The target is a DUF305 domain-containing protein from Tessaracoccus: MEEAHNPQDAFAFEFDDTGAVSAVHLADDWSTFVPLEEFGFALLMAYAEQHAEAAAGNVAGFDTMRPGIRYPTQLRDDVIDLSRDVSSLLKALGSWSPTQGDPVDVGDRHRHITIQSLGGMPNDIKINESWLRTADAVRIESDIVEAFRAMSDEAPKDEVLGQLAGLRERLADVVQRRNDHSRGQES

The starting binder is a nanobody, numbered sequentially along its chain: QVQLVESGGGLVQAGGSLRLSCAASRSTLKSYSVGWYRQAPGKQRELVADIRNGGRAEYADSVKGRFTIARDNAKNTAYLQMNSLKPEDTAVYYCNAFNAWEDDGELWGQGTQVTVSS

In silico complex, binder last:
């Protein structure tokens, strides 16, 4: 009995500069290891993991790999907390309150894919299984992208710019604390 | 059981306007997408306009710029404003409400006739 692929491995996301989905690539053999009834959950988990990795890469890419320096566990935990808090902070700074709002549904125009969006992040995904059974990969990829872009379009343009400003401010603070740790060795 | 009631259909001259209403009588539409579909004789039912529970609207290409969908959650009602009507807009218009998270989350109205005379 061969080990099955993790259903999340069926999906490879591409993100644009704003963090919105720009493309998704569906594995050629996805139907051999992703049950239809688990497709939505697998898609959600793949997005969550890959979006988190992309966000962490943006934070970590500015100088996490300095030779000869080991960073304290608390600074590394703060970077992780920053990544988690980016959504919360941007929501709080942009006059929008995600903790007080109801989730909204977004999706492709044909309702093949419905995303429950909470504060611009997917909370749950439902797939029309009847359609999925007969759709080809190009159609599935296109509808996934349309659904996730509808999620990103729910965020106001001013809120997106505010998110970038808040992100830069939080990153600058983390970088300064990291640099202060390195420079705290001078005396 | 039918829980959506359409109104506002009728006969109108080309270039005229109509406003369709869709009201729910038993349950709130707050968590639903509400859409309008139309079906002309001998054709498949097609999406005209849809408005999500967050207010985002989508339109068929054939009606963009002429039709506007809106919702009023306080009145538990959705509206389709149809302007610059053309004879090809003649169809039975059906209200649809959809909630992906419930097993019986799709509701249809019985339809209202819109006829656009030339």
């Amino acid at each position: 009995m061969e080990e099955a692929h993790n259903p999340q491995d069926a999906f490879a996301f591409e993100f644009d500069d704003t963090g919105a989905v720009s493309a998704v690539h569906l594995a050629d053999d996805w139907s051999t290891f992703v049950p239809l009834e688990e497709f939505g959950f697998a898609l959600l988990m793949a997005y969550a993991e890959q979006h988190a990795e992309a966000a962490a890469g943006n934070v970590a890419g500015f100088d996490t790999m300095r030779p000869g320096i080991r960073y304290p566990t608390q600074l590394r935990d703060d970077v992780i907390d920053l990544s988690r808090d980016v959504s919360s902070l941007l929501k709080a700074l942009g006059s929008w309150s995600p903790t007080q709002g109801d989730p909204v549904d977004v999706g492709d125009r044909h309702r093949h894919i419905t995303i429950q969006s909470l504060g611009g992040m997917p909370n749950d995904i439902k797939i029309n299984e009847s359609w999925l059974r007969t759709a080809d990969a190009v159609r599935i990829e296109s509808d996934i992208v349309e659904a996730f872009r509808a999620m990103s379009d729910e965020a106001p343009k001013d809120e997106v710019l505010g998110q970038l400003a808040g992100l830069r401010e939080r990153l600058a603070d983390v970088v300064q604390r990291r640099n202060d740790h390195s420079r705290g060795q001078e005396s | 059981q039918v829980q959506l009631v359409e109104s506002g259909g009728g006969l109108v001259q080309a270039g005229g306007s109509l406003r369709l209403s869709c009201a729910a009588s038993r349950s709130t539409l707050k968590s639903y997408s509400v859409g309008w579909y139309r079906q002309a004789p001998g054709k498949q039912r097609e999406l005209v306009a849809d408005i999500r529970n967050g207010g985002r609207a989508e339109y068929a290409d054939s009606v963009k710029g002429r039709f506007t969908i809106a919702r009023d959650n306080a009145k538990n009602t959705a509206y389709l404003q149809m302007n610059s009507l053309k004879p090809e807009d003649t169809a039975v218009y059906y209200c649809n409400a959809f909630n992906a998270w419930e097993d019986d989350g799709e509701l249809w109205g019985q339809g209202t006739q819109v006829t656009v005379s030339s």

All structures and binding changes here are computed, not measured, and each outcome reflects how a predictive model rates that variant's interface.

The first variant, D50T/G54R, alters the binder's CDR2, where D50 forms a salt bridge with target R111 and G54 grazes target V104. Computed binding goes down, and the starting design remains the reference. The model cannot place this variant reliably, so the cause is uncertain: threonine gives up the salt bridge, and arginine may need more room than glycine leaves.

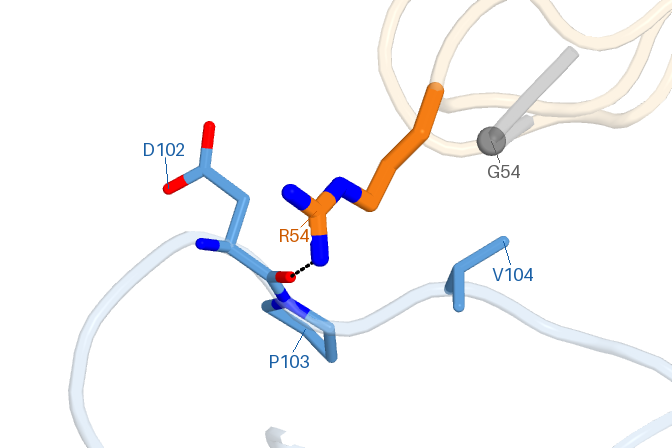
G54R beside target D102, P103 and V104, with the old side chain in gray, the new one in orange and target residues in blue. Dashes in these pictures mark polar contacts in a single prediction; the text follows the consensus of the predictions, so the two can differ.

D50Q/R56K replaces the same aspartate and a CDR2 arginine that lies against target D153 in a salt bridge. The pair is predicted to be advantageous and becomes the reference. Q50 hydrogen-bonds to target R111 and the backbone of R109, so a longer, neutral amide can evidently stand in for the acid. K56 keeps the bridge to D153 and adds contact with E154, its positive charge suiting this acidic helix. Either substitution could be responsible.

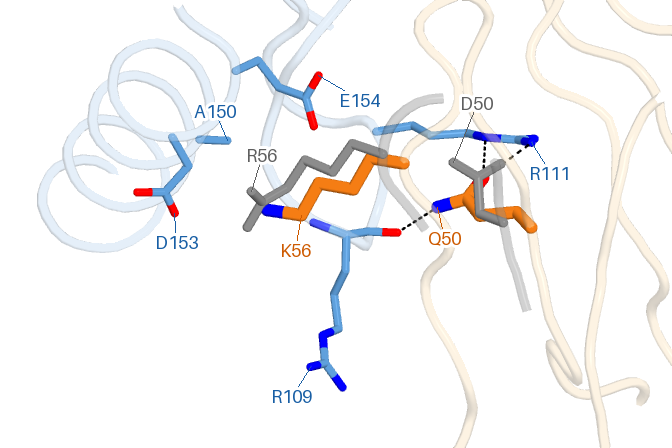
R56K and D50Q with target R109, R111, A150, D153 and E154.

S33F/N53Q/E106K spans all three binding loops. Binder S33 lightly contacts target R111 and binder E106 forms a salt bridge with it, while N53 rests on target V104 and D105 and hydrogen-bonds to the latter's backbone. This is a far poorer predicted binder, with no dependable docking arrangement. A bulky ring and a reversed charge near R111 are both plausible causes.

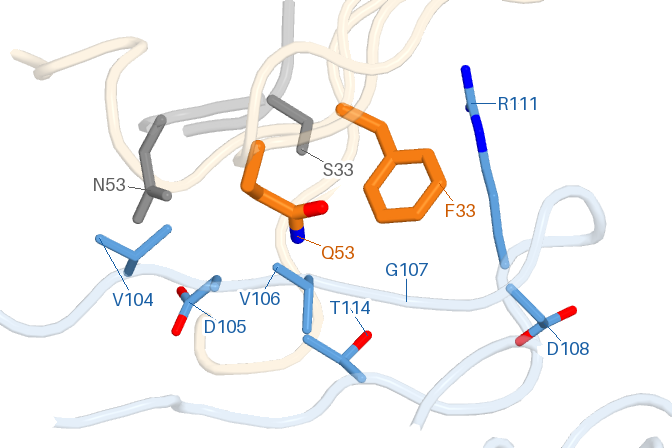
N53Q and S33F with target V104 through D108, R111 and T114.

N53S/E58Y shortens that asparagine and replaces a CDR2 glutamate that only brushes target G107 and R109. The combination is predicted to be damaging. S53 keeps the bond to the D105 backbone but loses the surrounding packing, while Y58 bonds to the G107 backbone and lies against R109. Binder Q50 also loses its bond to R111, and K56 its contact with E154. These mixed changes single out neither substitution.

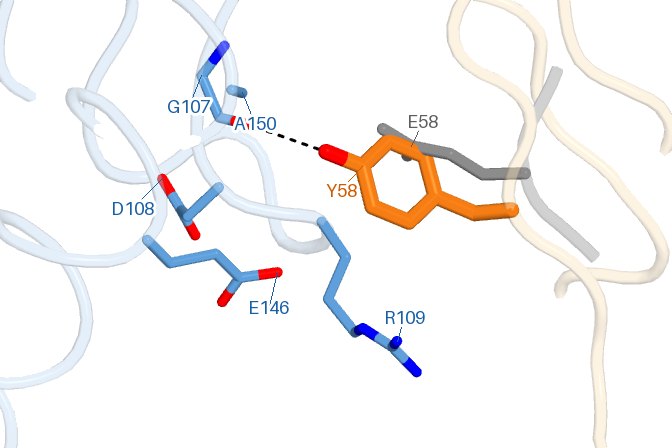
E58Y with target G107, D108, R109, E146 and A150.

S33R/R52Y/K56P changes the serine near target R111, the lysine paired with D153, and CDR2 residue R52, which lies along target V106 and G107 and bonds to the D108 backbone. Computed binding falls steeply, and no trustworthy complex emerges. Proline cannot keep the salt bridge and restricts the backbone, while R33 may be repelled by R111.

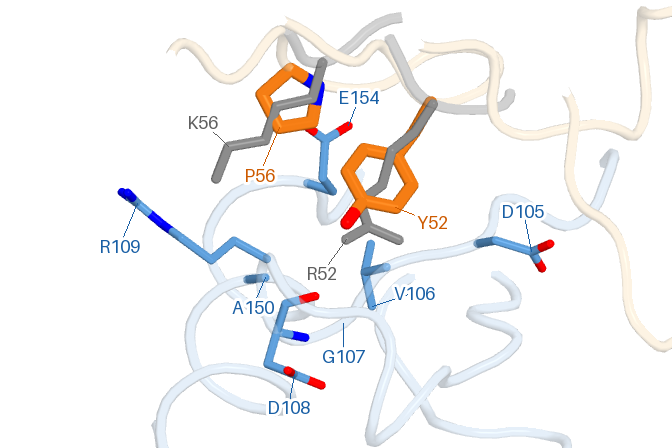
R52Y and K56P, laid onto the reference pose, with target D105 through R109, A150 and E154.

S31K/E58Y pairs the tyrosine with a change at CDR1 residue S31, which, like E58, has only glancing contact, in its case with target D105. The variant is a poorer predicted binder. K31 remains peripheral and forms no salt bridge. Y58 lies against R109 and hydrogen-bonds to it, but Q50 loses both its hydrogen bonds, so the new interactions may come at the expense of existing ones.

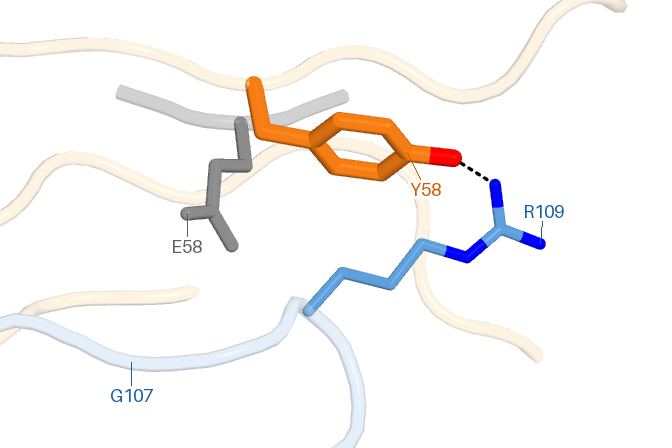
E58Y with target G107 and R109.

R52Q/E58Y combines the tyrosine with replacement of the arginine that bonds to the target's D108 backbone. Computed binding goes up, and the reference now carries both substitutions. Q52 stays against V106 and G107 and bonds to the G107 backbone instead. Y58 also bonds to that backbone, and its ring spreads across G107, D108, R109 and E146. Since the tyrosine fares worse in both variants that retain R52, the smaller glutamine may be what lets it settle in.

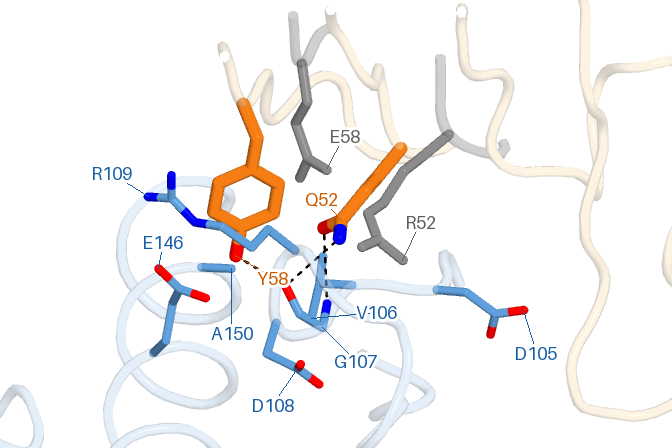
R52Q and E58Y with target D105 through R109, E146 and A150.

S31K/N53S/A57T revisits S31, at the fringe of target D105, and N53, which covers V104 and D105. It also changes CDR2 residue A57, which has no consistent target contact. The result is a better predicted binder and the new reference. K31 and T57 add no firm contacts, and S53 preserves the bond to the D105 backbone. Binder G54 now forms a main-chain hydrogen bond with D105, and W101 in CDR3 gains contact with target T114 and I115 while losing its bond to D105. Serine may let CDR2 approach the target strand more closely, although N53S and S31K each appeared in a poorer variant, so context seems to matter.

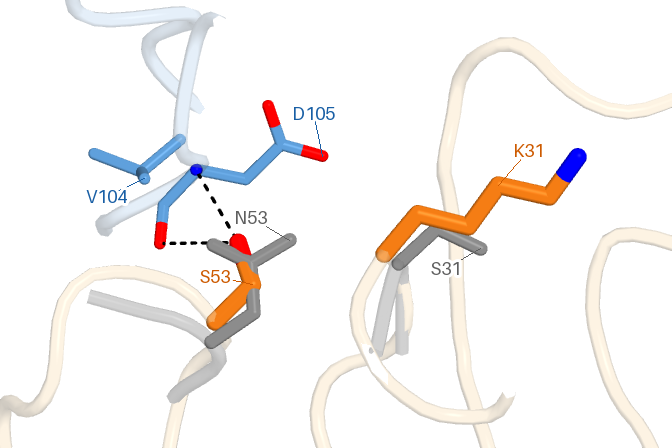
N53S and S31K with target V104 and D105.

G35N/Y58T changes a CDR1 glycine at the edge of target R111 and the tyrosine spanning G107 to R109 and E146. It is predicted to be severely damaging. N35 gains nothing, T58 reaches only R109, and the hydrogen bonds that binder S33 makes to R111 in the reference disappear. Threonine is probably too short to replace the ring, and asparagine may disturb the site around R111.

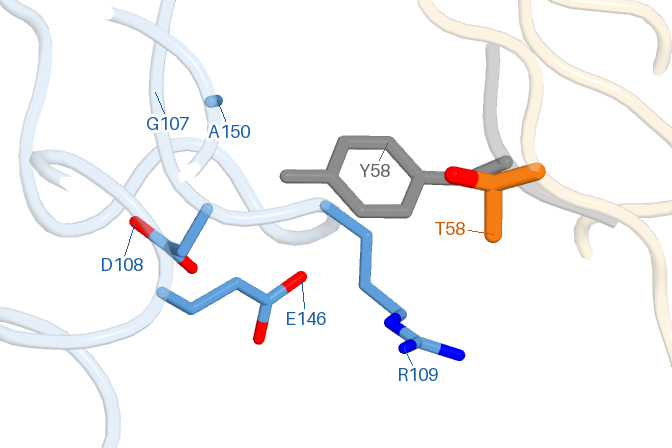
Y58T with target G107, D108, R109, E146 and A150.

Q50D/G54S/K56R restores two starting residues and adds a side chain at 54. In the reference, Q50 bonds to the backbone of target R109, G54 to that of D105, and K56 pairs with D153 while touching A150 and E154. Computed binding drops sharply. D50 and R56 make salt bridges to R111 and D153, but both backbone bonds vanish and S54 contacts E154 instead. Binder Q52 and Y58 also lose packing against G107, suggesting that close fit along this stretch outweighs an extra charge pair.

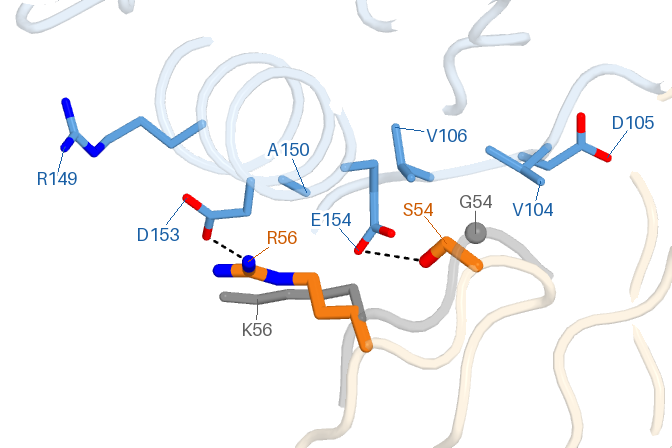
G54S and K56R with target V104 through V106, R149, A150, D153 and E154.

S33A/Y58I removes the hydroxyl of a serine that hydrogen-bonds to target R111, along with the tyrosine ring over G107 to R109. A much poorer predicted binder results. A33 scarcely reaches R111, I58 retains only R109, and the bond between binder G54 and target D105 is lost. Nonpolar character alone appears insufficient where the original side chains supply hydrogen bonds.

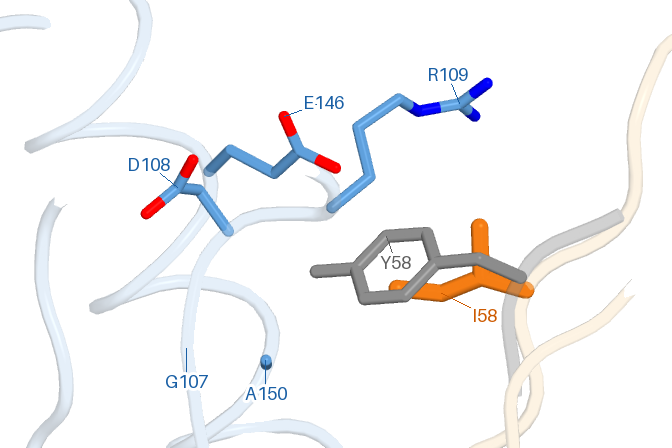
Y58I with target G107, D108, R109, E146 and A150.

G35D/F98I alters two neighbors of target R111: G35 skims it, and F98 in CDR3 rests against it. The pair is predicted to be strongly damaging. D35 forms a salt bridge with R111 and I98 keeps contact, but binder Y58, A100 and W101 lose packing against target G107, K126 and I115, respectively. Isoleucine lacks the aromatic face that favors arginine, and aspartate may be costly to accommodate in place of glycine.

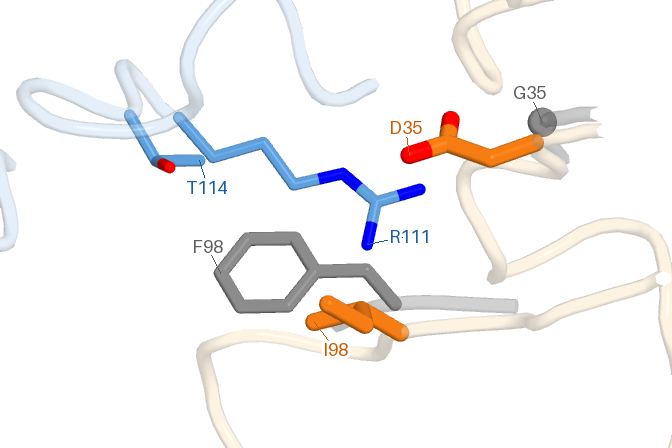
F98I and G35D with target R111 and T114.

S33R/N99P replaces the serine bonded to target R111 and a CDR3 asparagine in slight contact with D105. Computed binding goes down markedly, leaving the binder's placement uncertain. Arginine would again bring bulk and like charge to R111, while proline could distort the loop carrying W101.

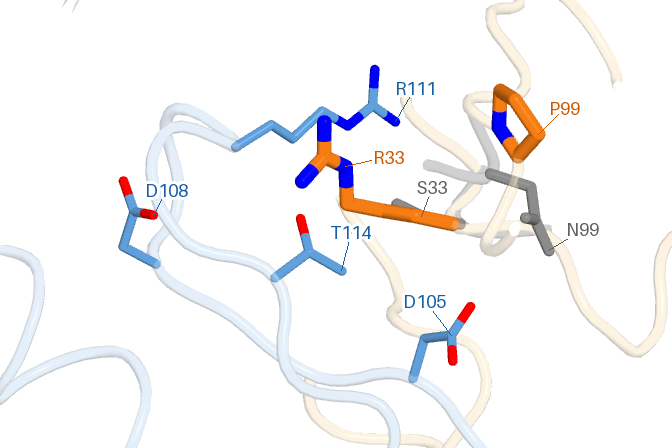
S33R and N99P, laid onto the reference pose, with target D105, D108, R111 and T114.

S53V/Y58W changes two side chains that hydrogen-bond to the target backbone, at D105 and G107. This is a considerably poorer predicted binder. V53 lies against V104 and D105 but has no hydroxyl to bond with, W58 contacts only R109, and the G54 bond to D105 is lost. The larger ring apparently cannot reproduce tyrosine's fit.

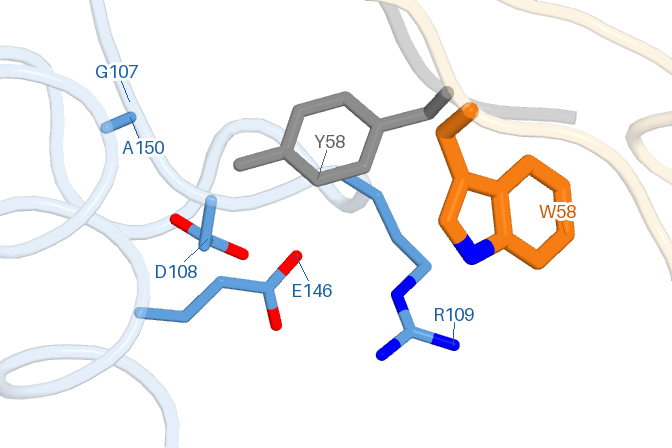
Y58W with target G107, D108, R109, E146 and A150.

K56H/Y58W makes the same tyrosine replacement and changes the lysine paired with target D153. It is predicted to be damaging. H56 keeps contact with A150 but exchanges the salt bridge for a hydrogen bond and loses E154, as might be expected of a shorter, mostly neutral side chain. W58 again reaches only R109, and G54 again loses its bond, which points to the tryptophan as a shared liability.

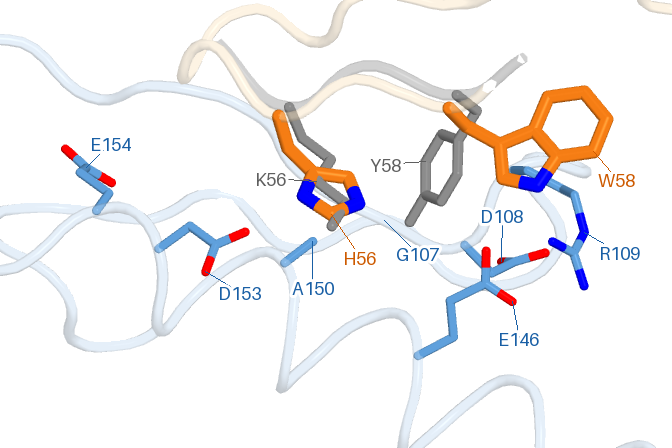
Y58W and K56H with target G107 through R109, E146, A150, D153 and E154.

The best design, a far better predicted binder than the start and one with a confidently modelled interface, carries S31K/D50Q/R52Q/N53S/R56K/A57T/E58Y: QVQLVESGGGLVQAGGSLRLSCAASRSTLKKYSVGWYRQAPGKQRELVAQIQSGGKTYYADSVKGRFTIARDNAKNTAYLQMNSLKPEDTAVYYCNAFNAWEDDGELWGQGTQVTVSS

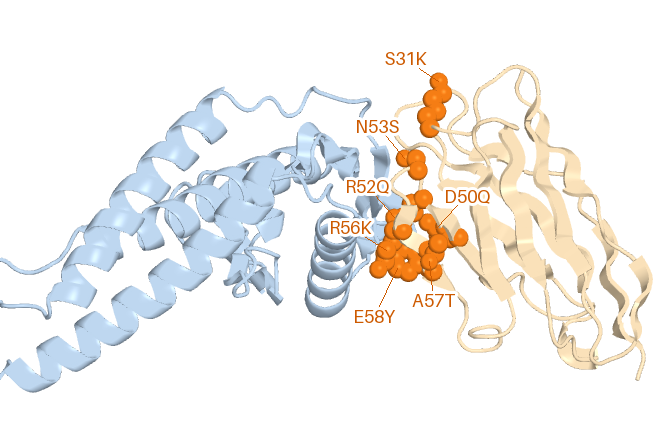
The whole final complex, with the target in pale blue, the binder in pale orange and side chains that differ from the start as orange spheres.

The predictions favor a binder whose CDR2 hydrogen-bonds to the target backbone from D105 to R109, using glutamines at 50 and 52, serine at 53 and glycine at 54. Tyrosine at 58, in the company of Q52, provides both a broad ring and a hydrogen bond, a fit that threonine, isoleucine and tryptophan do not match. Binder lysines at 30 and 56 meet the target's acidic D102 and D153. Target R111 is held by binder S33, N96 and F98, a combination of small polar groups and an aromatic face. Binder A100 and W101, never substituted here, cover the target strands around T114 to Q116 and D124 to K126.

The predictions disfavor variants with bulk or added positive charge beside R111, side chains in place of binder G35 or G54, prolines at 56 or 99, and salt bridges gained at the cost of close fit. Because every variant combines substitutions, these preferences are inferences about residues acting together.